Minibinder variants against a bacterial HEPN domain-containing protein

The target was a HEPN domain-containing protein from bacteria.

Target sequence: MDKNKIALSSLALDLKRVALGYFRGSNSMAERFFEEALRRKKEIDSRKVKPYIRNLLSNFEKIMFDHDQKKQAEDALMYSTLFQNASLAKK

Starting binder: MTEEERQSRIRRREVYLAIFNKYKDSPDLREEIAEAVQALDPLIRKAGQRAVLLPDGAWILVPLN

A model of the two together, with the target as the first chain:
């Protein structure tokens, strides 16, 4: 119902699949779902999310520039968890 | 994994706790941030750490031993 909550939930799913791609050693899977995650970020109205969520949204893109796939997978899973928690928050 | 890699991963995890701690004095966010930290706890423990809430409302990461 809330467009931002729907987008946060979709972003969380995309990042979970990014993490799975890195865990499997599949760069193509990870890159595909990272592109989807970036599109979902653009759907979020940053003026309507809490400040700490805004900070998280500005930082998750740094995952793609890491060269350690295990680290990339761990970070993607942590961001996925944080955005999913935010999508379920009462306000 | 080298010790330098381990310390780098610890410092990176502290970045998003620093984001949370920026808002430790915001009562509207306190419960939600605690829920977010609780949701991360299995991942933090898998990395050999625990999140601890200090009396001033700040979160820190400590080793599991």
């Amino acid at each position: 119902m809330d467009k931002n909550k729907i987008a946060l939930s979709s972003l969380a799913l995309d990042l979970k699949r990014v993490a799975l791609g890195y865990f499997r050693g599949s760069n193509s899977m990870a890159e595909r779902f990272f592109e989807e995650a970036l599109r979902r970020k653009k759907e979020i109205d940053s003026r309507k999310v809490k400040p700490y969520i805004r900070n998280l949204l500005s930082n998750f893109e740094k995952i793609m520039f890491d060269h350690d796939q295990k680290k990339q997978a761990e970070d993607a899973l942590m961001y996925s968890t944080l955005f999913q928690n935010a999508s379920l928050a009462k306000k | 994994m080298t010790e330098e890699e381990r310390q780098s991963r610890i410092r990176r995890r502290e970045v998003y706790l620093a984001i949370f701690n920026k808002y430790k004095d915001s009562p509207d966010l306190r419960e939600e941030i605690a829920e977010a930290v609780q949701a991360l706890d299995p991942l933090i423990r898998k990395a050999g750490q625990r999140a601890v809430l200090l009396p001033d409302g700040a979160w820190i990461l400590v080793p599991l031993n």

Every structure and every statement about binding here came from computation, and none from experiment.

1. Predicted affinity after A39L stood below that of the starting design, which remained the incumbent. A39, on the binder's second helix, had only grazed target T81 and N85. The leucine variant could not be placed reliably on the target, so its contacts were unknown, but there may have been too little room for the larger side chain.

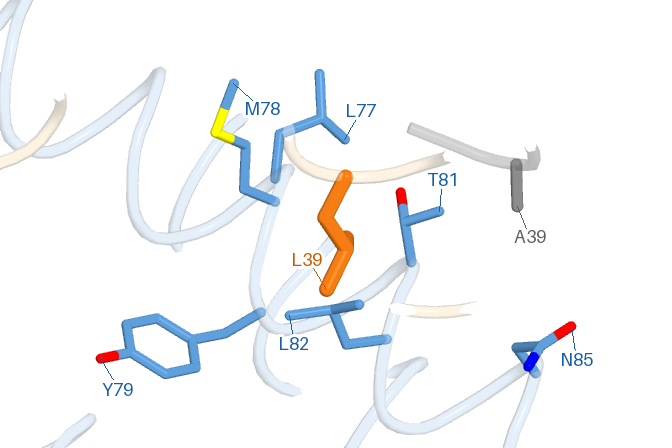
The A39L swap near target T81, L82 and N85, with the old side chain gray, the new one orange and target residues blue. Here and below, any dashes link polar atoms that lie close in one sampled model; a bond that most other predictions lack is treated as absent in the text.

2. Variant R9M was modelled as a severely compromised binder. R9, on the binder's first helix, had formed salt bridges with target D68 and E74 and rested against K71. Methionine is long and flexible but uncharged, and no dependable complex emerged. The acidic patch probably needed a positive partner.

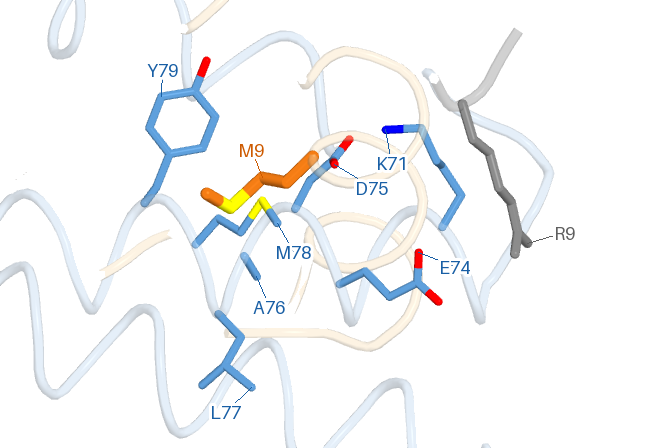
R9M beside target K71, E74 and D75.

3. For mutant I44S, predicted target binding was sharply diminished. Binder I44, on the second helix, had made only glancing contact with target M78, too little to explain the loss. The variant's binding mode was unresolved; a small polar serine may have disturbed the binder's own hydrophobic packing.

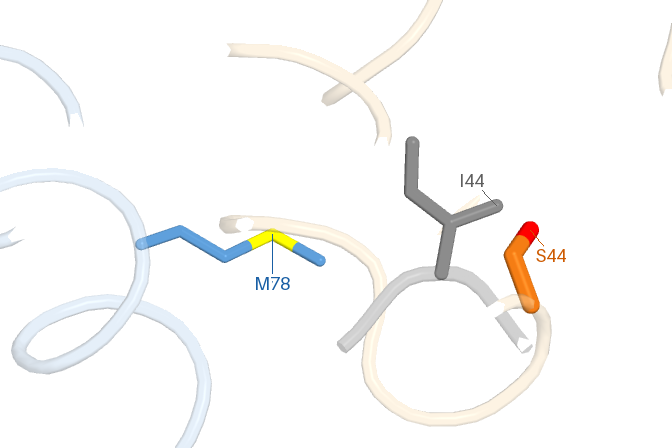
I44S and target M78.

4. Computed affinity after R9Y fell far below that of the incumbent. Tyrosine can donate a hydrogen bond but cannot replace arginine's salt bridges to target D68 and E74, and the variant found no convincing fit. As with methionine, the missing charge was the likely cause.

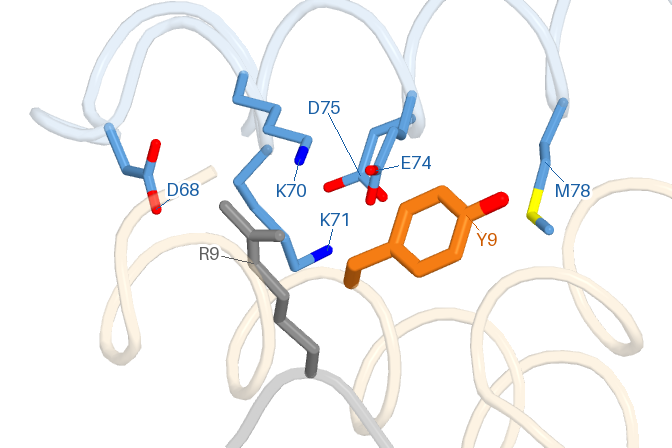
R9Y among target D68, K71 and E74.

5. The variant carrying R12Y and Y23G behaved in the model as a much poorer binder. Binder R12 had paired with target D66 while lying against the like-charged K71. Binder Y23, also on the first helix, had covered target P51 and Y52 and hydrogen-bonded to N55. A charge and an aromatic contact were removed together, leaving no reliable complex, and neither swap could be blamed alone.

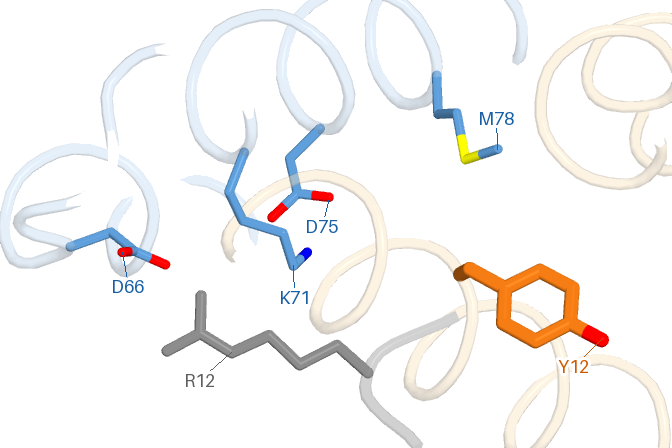
R12Y near target D66, K71 and D75.

6. In the mutant combining Y16W and E32G, predicted target binding was diminished. Binder Y16 had leaned on target M78. Binder E32 had contacted target K50, Y52 and A89, with a salt bridge to the lysine and a hydrogen bond to the tyrosine. Glycine could supply neither bond, while tryptophan enlarged the ring at 16. The new arrangement was uncertain, and the two effects could not be separated.

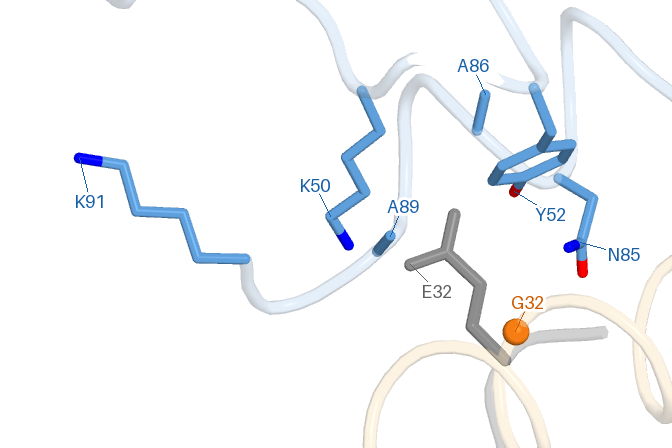
E32G with target K50, Y52 and A89.

7. Expected affinity after A36G stood far below the incumbent's. Binder A36 had merely brushed target L82 and N85, so its contacts explained little, and the variant had no well-defined placement. Glycine favors helices much less than alanine does and may have loosened the second helix.

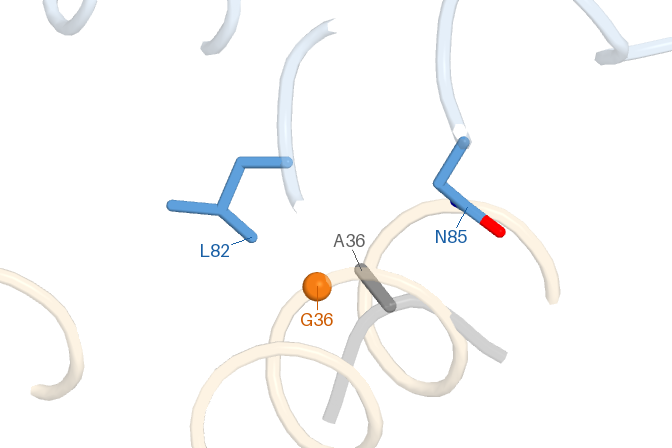
A36G next to target L82 and N85.

8. Variant E32L was predicted to be a badly compromised binder. Leucine kept roughly the bulk of glutamate but lacked the carboxylate that had bonded to target K50 and Y52. No trustworthy complex resulted, suggesting that hydrophobic contact could not stand in for those polar interactions.

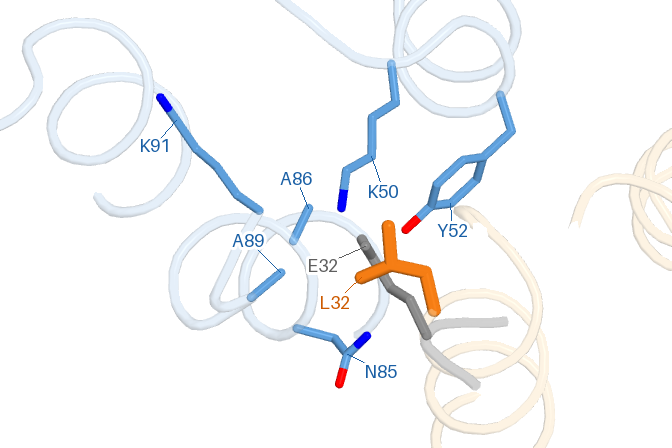
E32L beside target K50, Y52 and A89.

9. For mutant L29Q, predicted target binding was greatly enhanced. Binder L29, on the second helix, had lain against target K50 and Y52. Glutamine kept both contacts, reached P51 and hydrogen-bonded to the backbone of Y52, which a leucine side chain cannot do. That bond plausibly anchored this end of the interface. Elsewhere, binder R12 traded its salt bridge with target D66 for one with E74, and binder I19 gained contact with target L56. This variant became the incumbent.

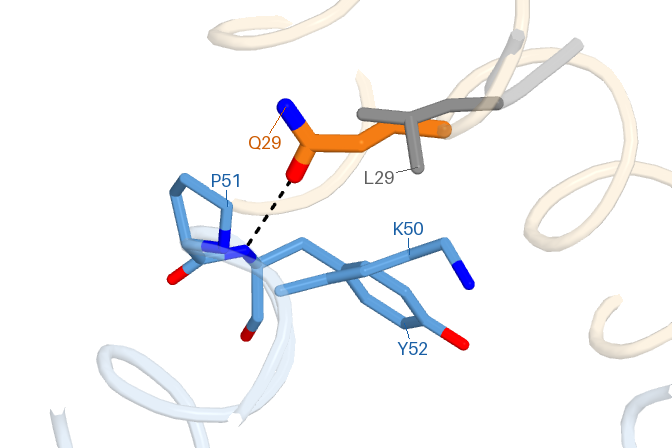
L29Q with target K50, P51 and Y52.

10. Modelled affinity after E32F lay far below that of the new incumbent. Phenylalanine might in principle stack with target Y52, but no credible bound arrangement appeared. Losing the salt bridge to target K50 probably outweighed anything the ring offered.

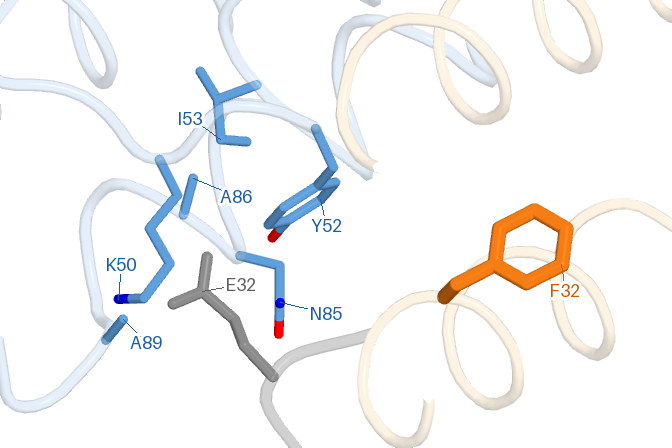
E32F near target K50, Y52 and A89.

11. Variant E32I behaved as a much weaker binder in the prediction and could not be positioned with confidence. Isoleucine, like leucine, put a hydrocarbon where glutamate had met the charge of target K50 and the hydroxyl-bearing ring of Y52. Similar results from different shapes pointed to the missing acid.

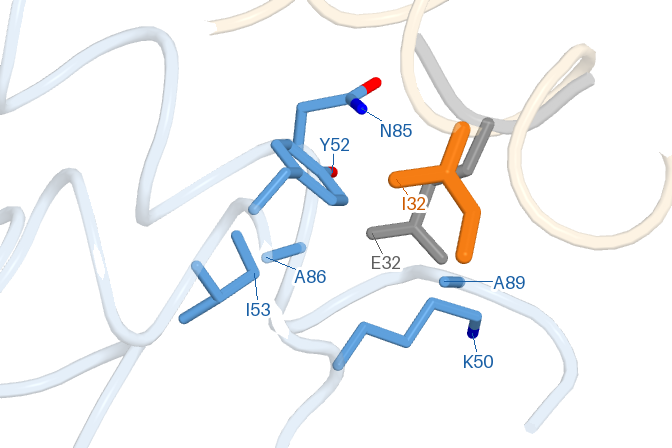
E32I among target K50, Y52 and A89.

12. In the mutant combining I33M and A39T, computed target binding was strongly diminished. Binder I33 had sat against target Y52, and binder A39 had lightly touched target T81 and N85. The new contacts were unresolved. Flexible methionine may have fitted the tyrosine less well, or beta-branched threonine may have strained the helix, but neither was tested alone.

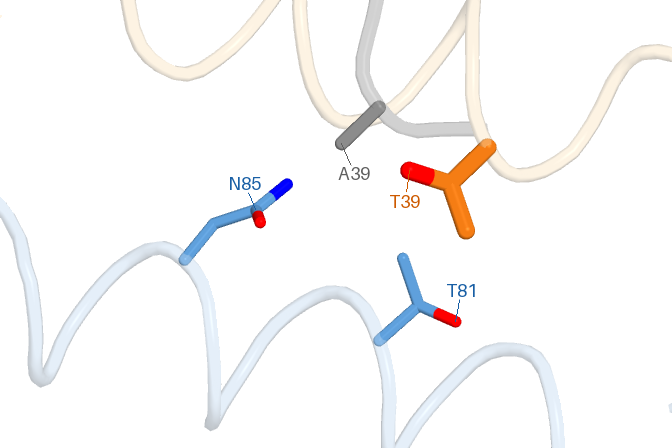
A39T beside target T81 and N85.

13. Predicted affinity after Q29Y stood far below the incumbent's. Glutamine had fitted along target K50, P51 and Y52, with its amide reaching the backbone. Tyrosine gave no reliable complex. Although it can also form hydrogen bonds, its rigid ring probably could not bring the hydroxyl to the same spot.

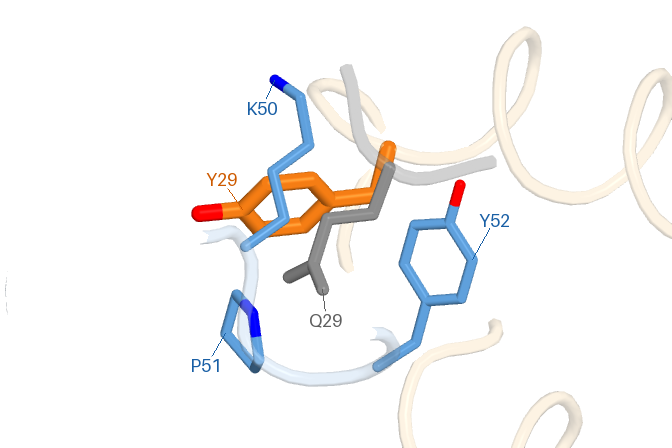
Q29Y next to target K50, P51 and Y52.

14. Variant E32R was computed to be a severely impaired binder, with no settled position on the target. The swap reversed the charge that had paired with target K50, presumably turning attraction into repulsion. Being long and polar did not appear sufficient at this position.

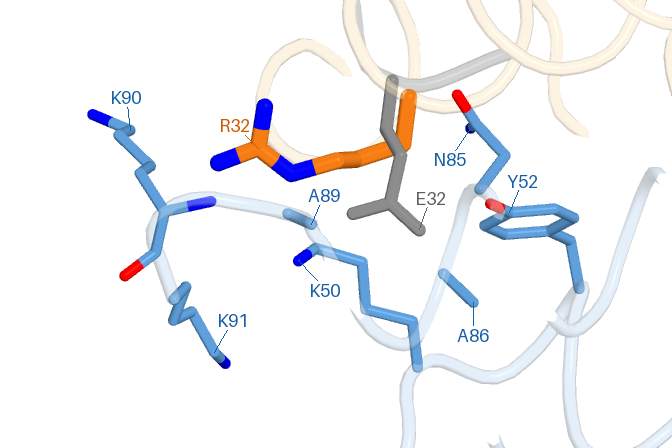
E32R with target K50, Y52, K90 and K91.

15. In the mutant combining E32D and L43F, predicted target binding was greatly enhanced. The shorter binder D32 kept the salt bridge to target K50 and still touched Y52, but lost the hydrogen bond to Y52 and the contact with A89. Further along the second helix, F43 retained leucine's contacts with target L77 and M78 and added T81, perhaps covering this largely hydrophobic patch more fully. Binder Y23 and A39 gained packing against target N55 and N85, respectively, while binder L40 lost target T81. Neither swap could be credited alone, and both joined Q29 in the incumbent.

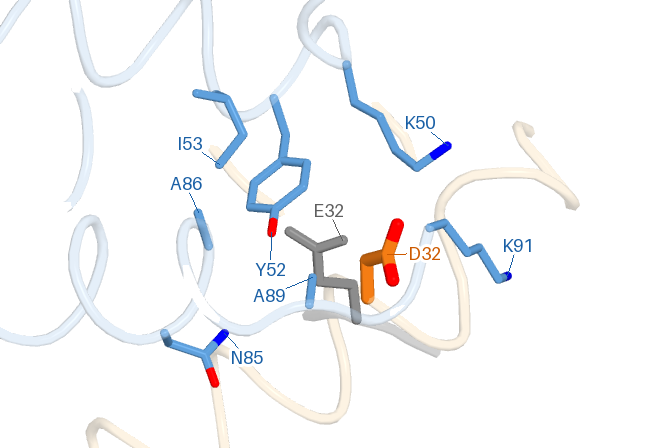
E32D near target K50, Y52 and A89.

16. Expected affinity after D32W dropped far below that of the incumbent. Tryptophan removed the salt bridge to target K50 and introduced a bulky ring where aspartate had met Y52. The binding mode was undetermined, but the outcome again suggested a need for an acid here.

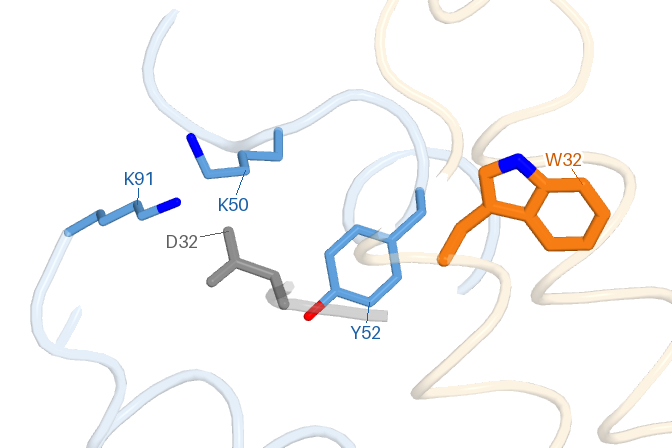
D32W beside target K50, Y52 and K91.

17. Variant Y16N was modelled as a far poorer binder. In the incumbent, Y16 on the first helix spanned target M78, Y79 and L82 and hydrogen-bonded to D75. The asparagine variant yielded no dependable fit. Its side chain was probably too short to reach the aspartate and too small and polar to cover the hydrophobic surface.

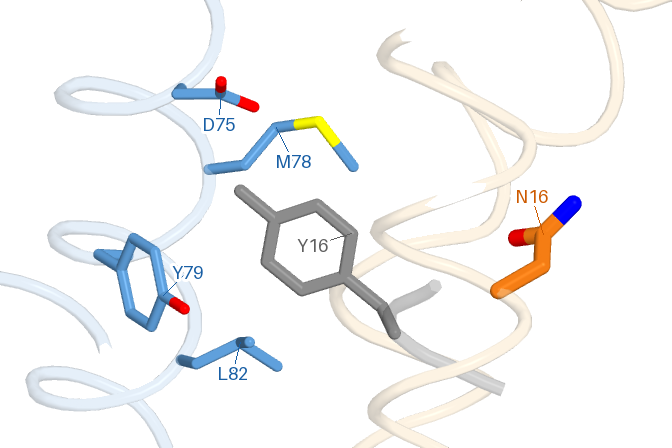
Y16N among target D75, M78, Y79 and L82.

18. In the mutant combining R9Y and Q29F, computed target binding was sharply diminished. The swaps removed the groups behind binder R9's salt bridge to target E74 and binder Q29's hydrogen bond to the backbone of target Y52, and no clear complex emerged. R9Y had been costly by itself in the starting design, so the share due to Q29F was unknown.

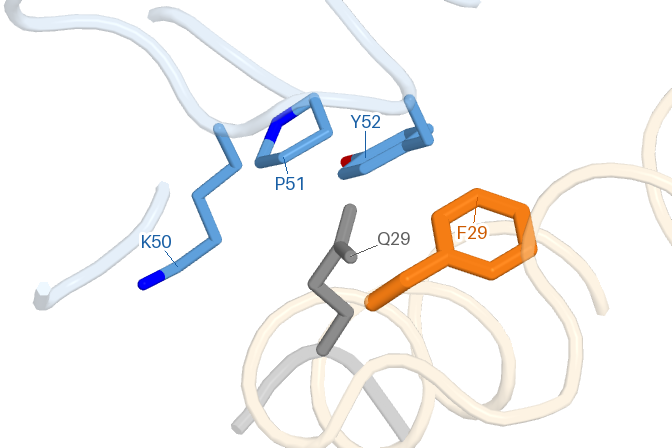
Q29F with target K50, P51 and Y52.

19. Predicted affinity after E35D stood above that of the incumbent. Binder position 35, on the second helix, only skimmed target N85 both before and after the swap, which shortened the side chain and kept its charge. The contacts did not explain the gain. D35 was carried forward.

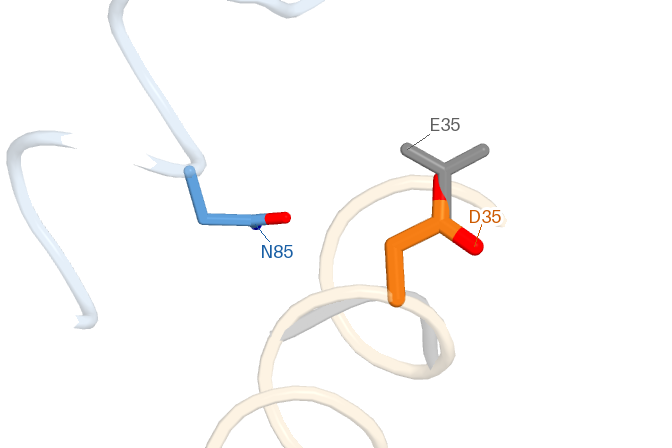
E35D and target N85.

The best design overall carried L29Q, E32D, E35D and L43F. Its interface was modelled with confidence, and it was predicted to bind far better than the start.

Final binder: MTEEERQSRIRRREVYLAIFNKYKDSPDQREDIADAVQALDPFIRKAGQRAVLLPDGAWILVPLN

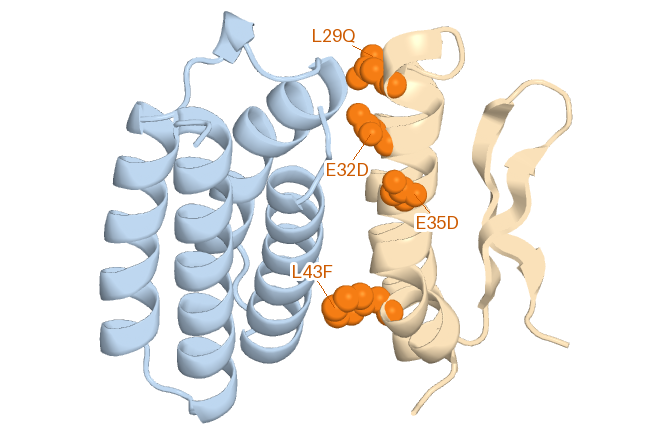
The whole final complex, with the target pale blue, the binder pale orange and side chains that differ from the start as orange spheres.

The predictions favored a hydrophobic center flanked by polar anchors. In the center, binder Y16, F20, L40 and F43 together covered target L77, M78, Y79 and L82, with Y16 also bonding to target D75. On one side, binder arginines 9, 12 and 13 paired with target E74 and D75. On the other, binder I19, Y23 and I33 lay along the target stretch from P51 to L56. There the models preferred glutamine at binder position 29, bonded to the backbone of target Y52, and an acid at 32, facing target K50. Aspartate at 32 and phenylalanine at 43 were supported only as a pair, and aspartate at 35 was favored for no evident reason.

On the binder, the predictions argued against neutralizing R9, shrinking Y16, putting tyrosine at 29, or placing a hydrophobic or positive residue at 32. They also favored keeping A36, A39 and I44, where even slight contact with the target had not made a position safe to change.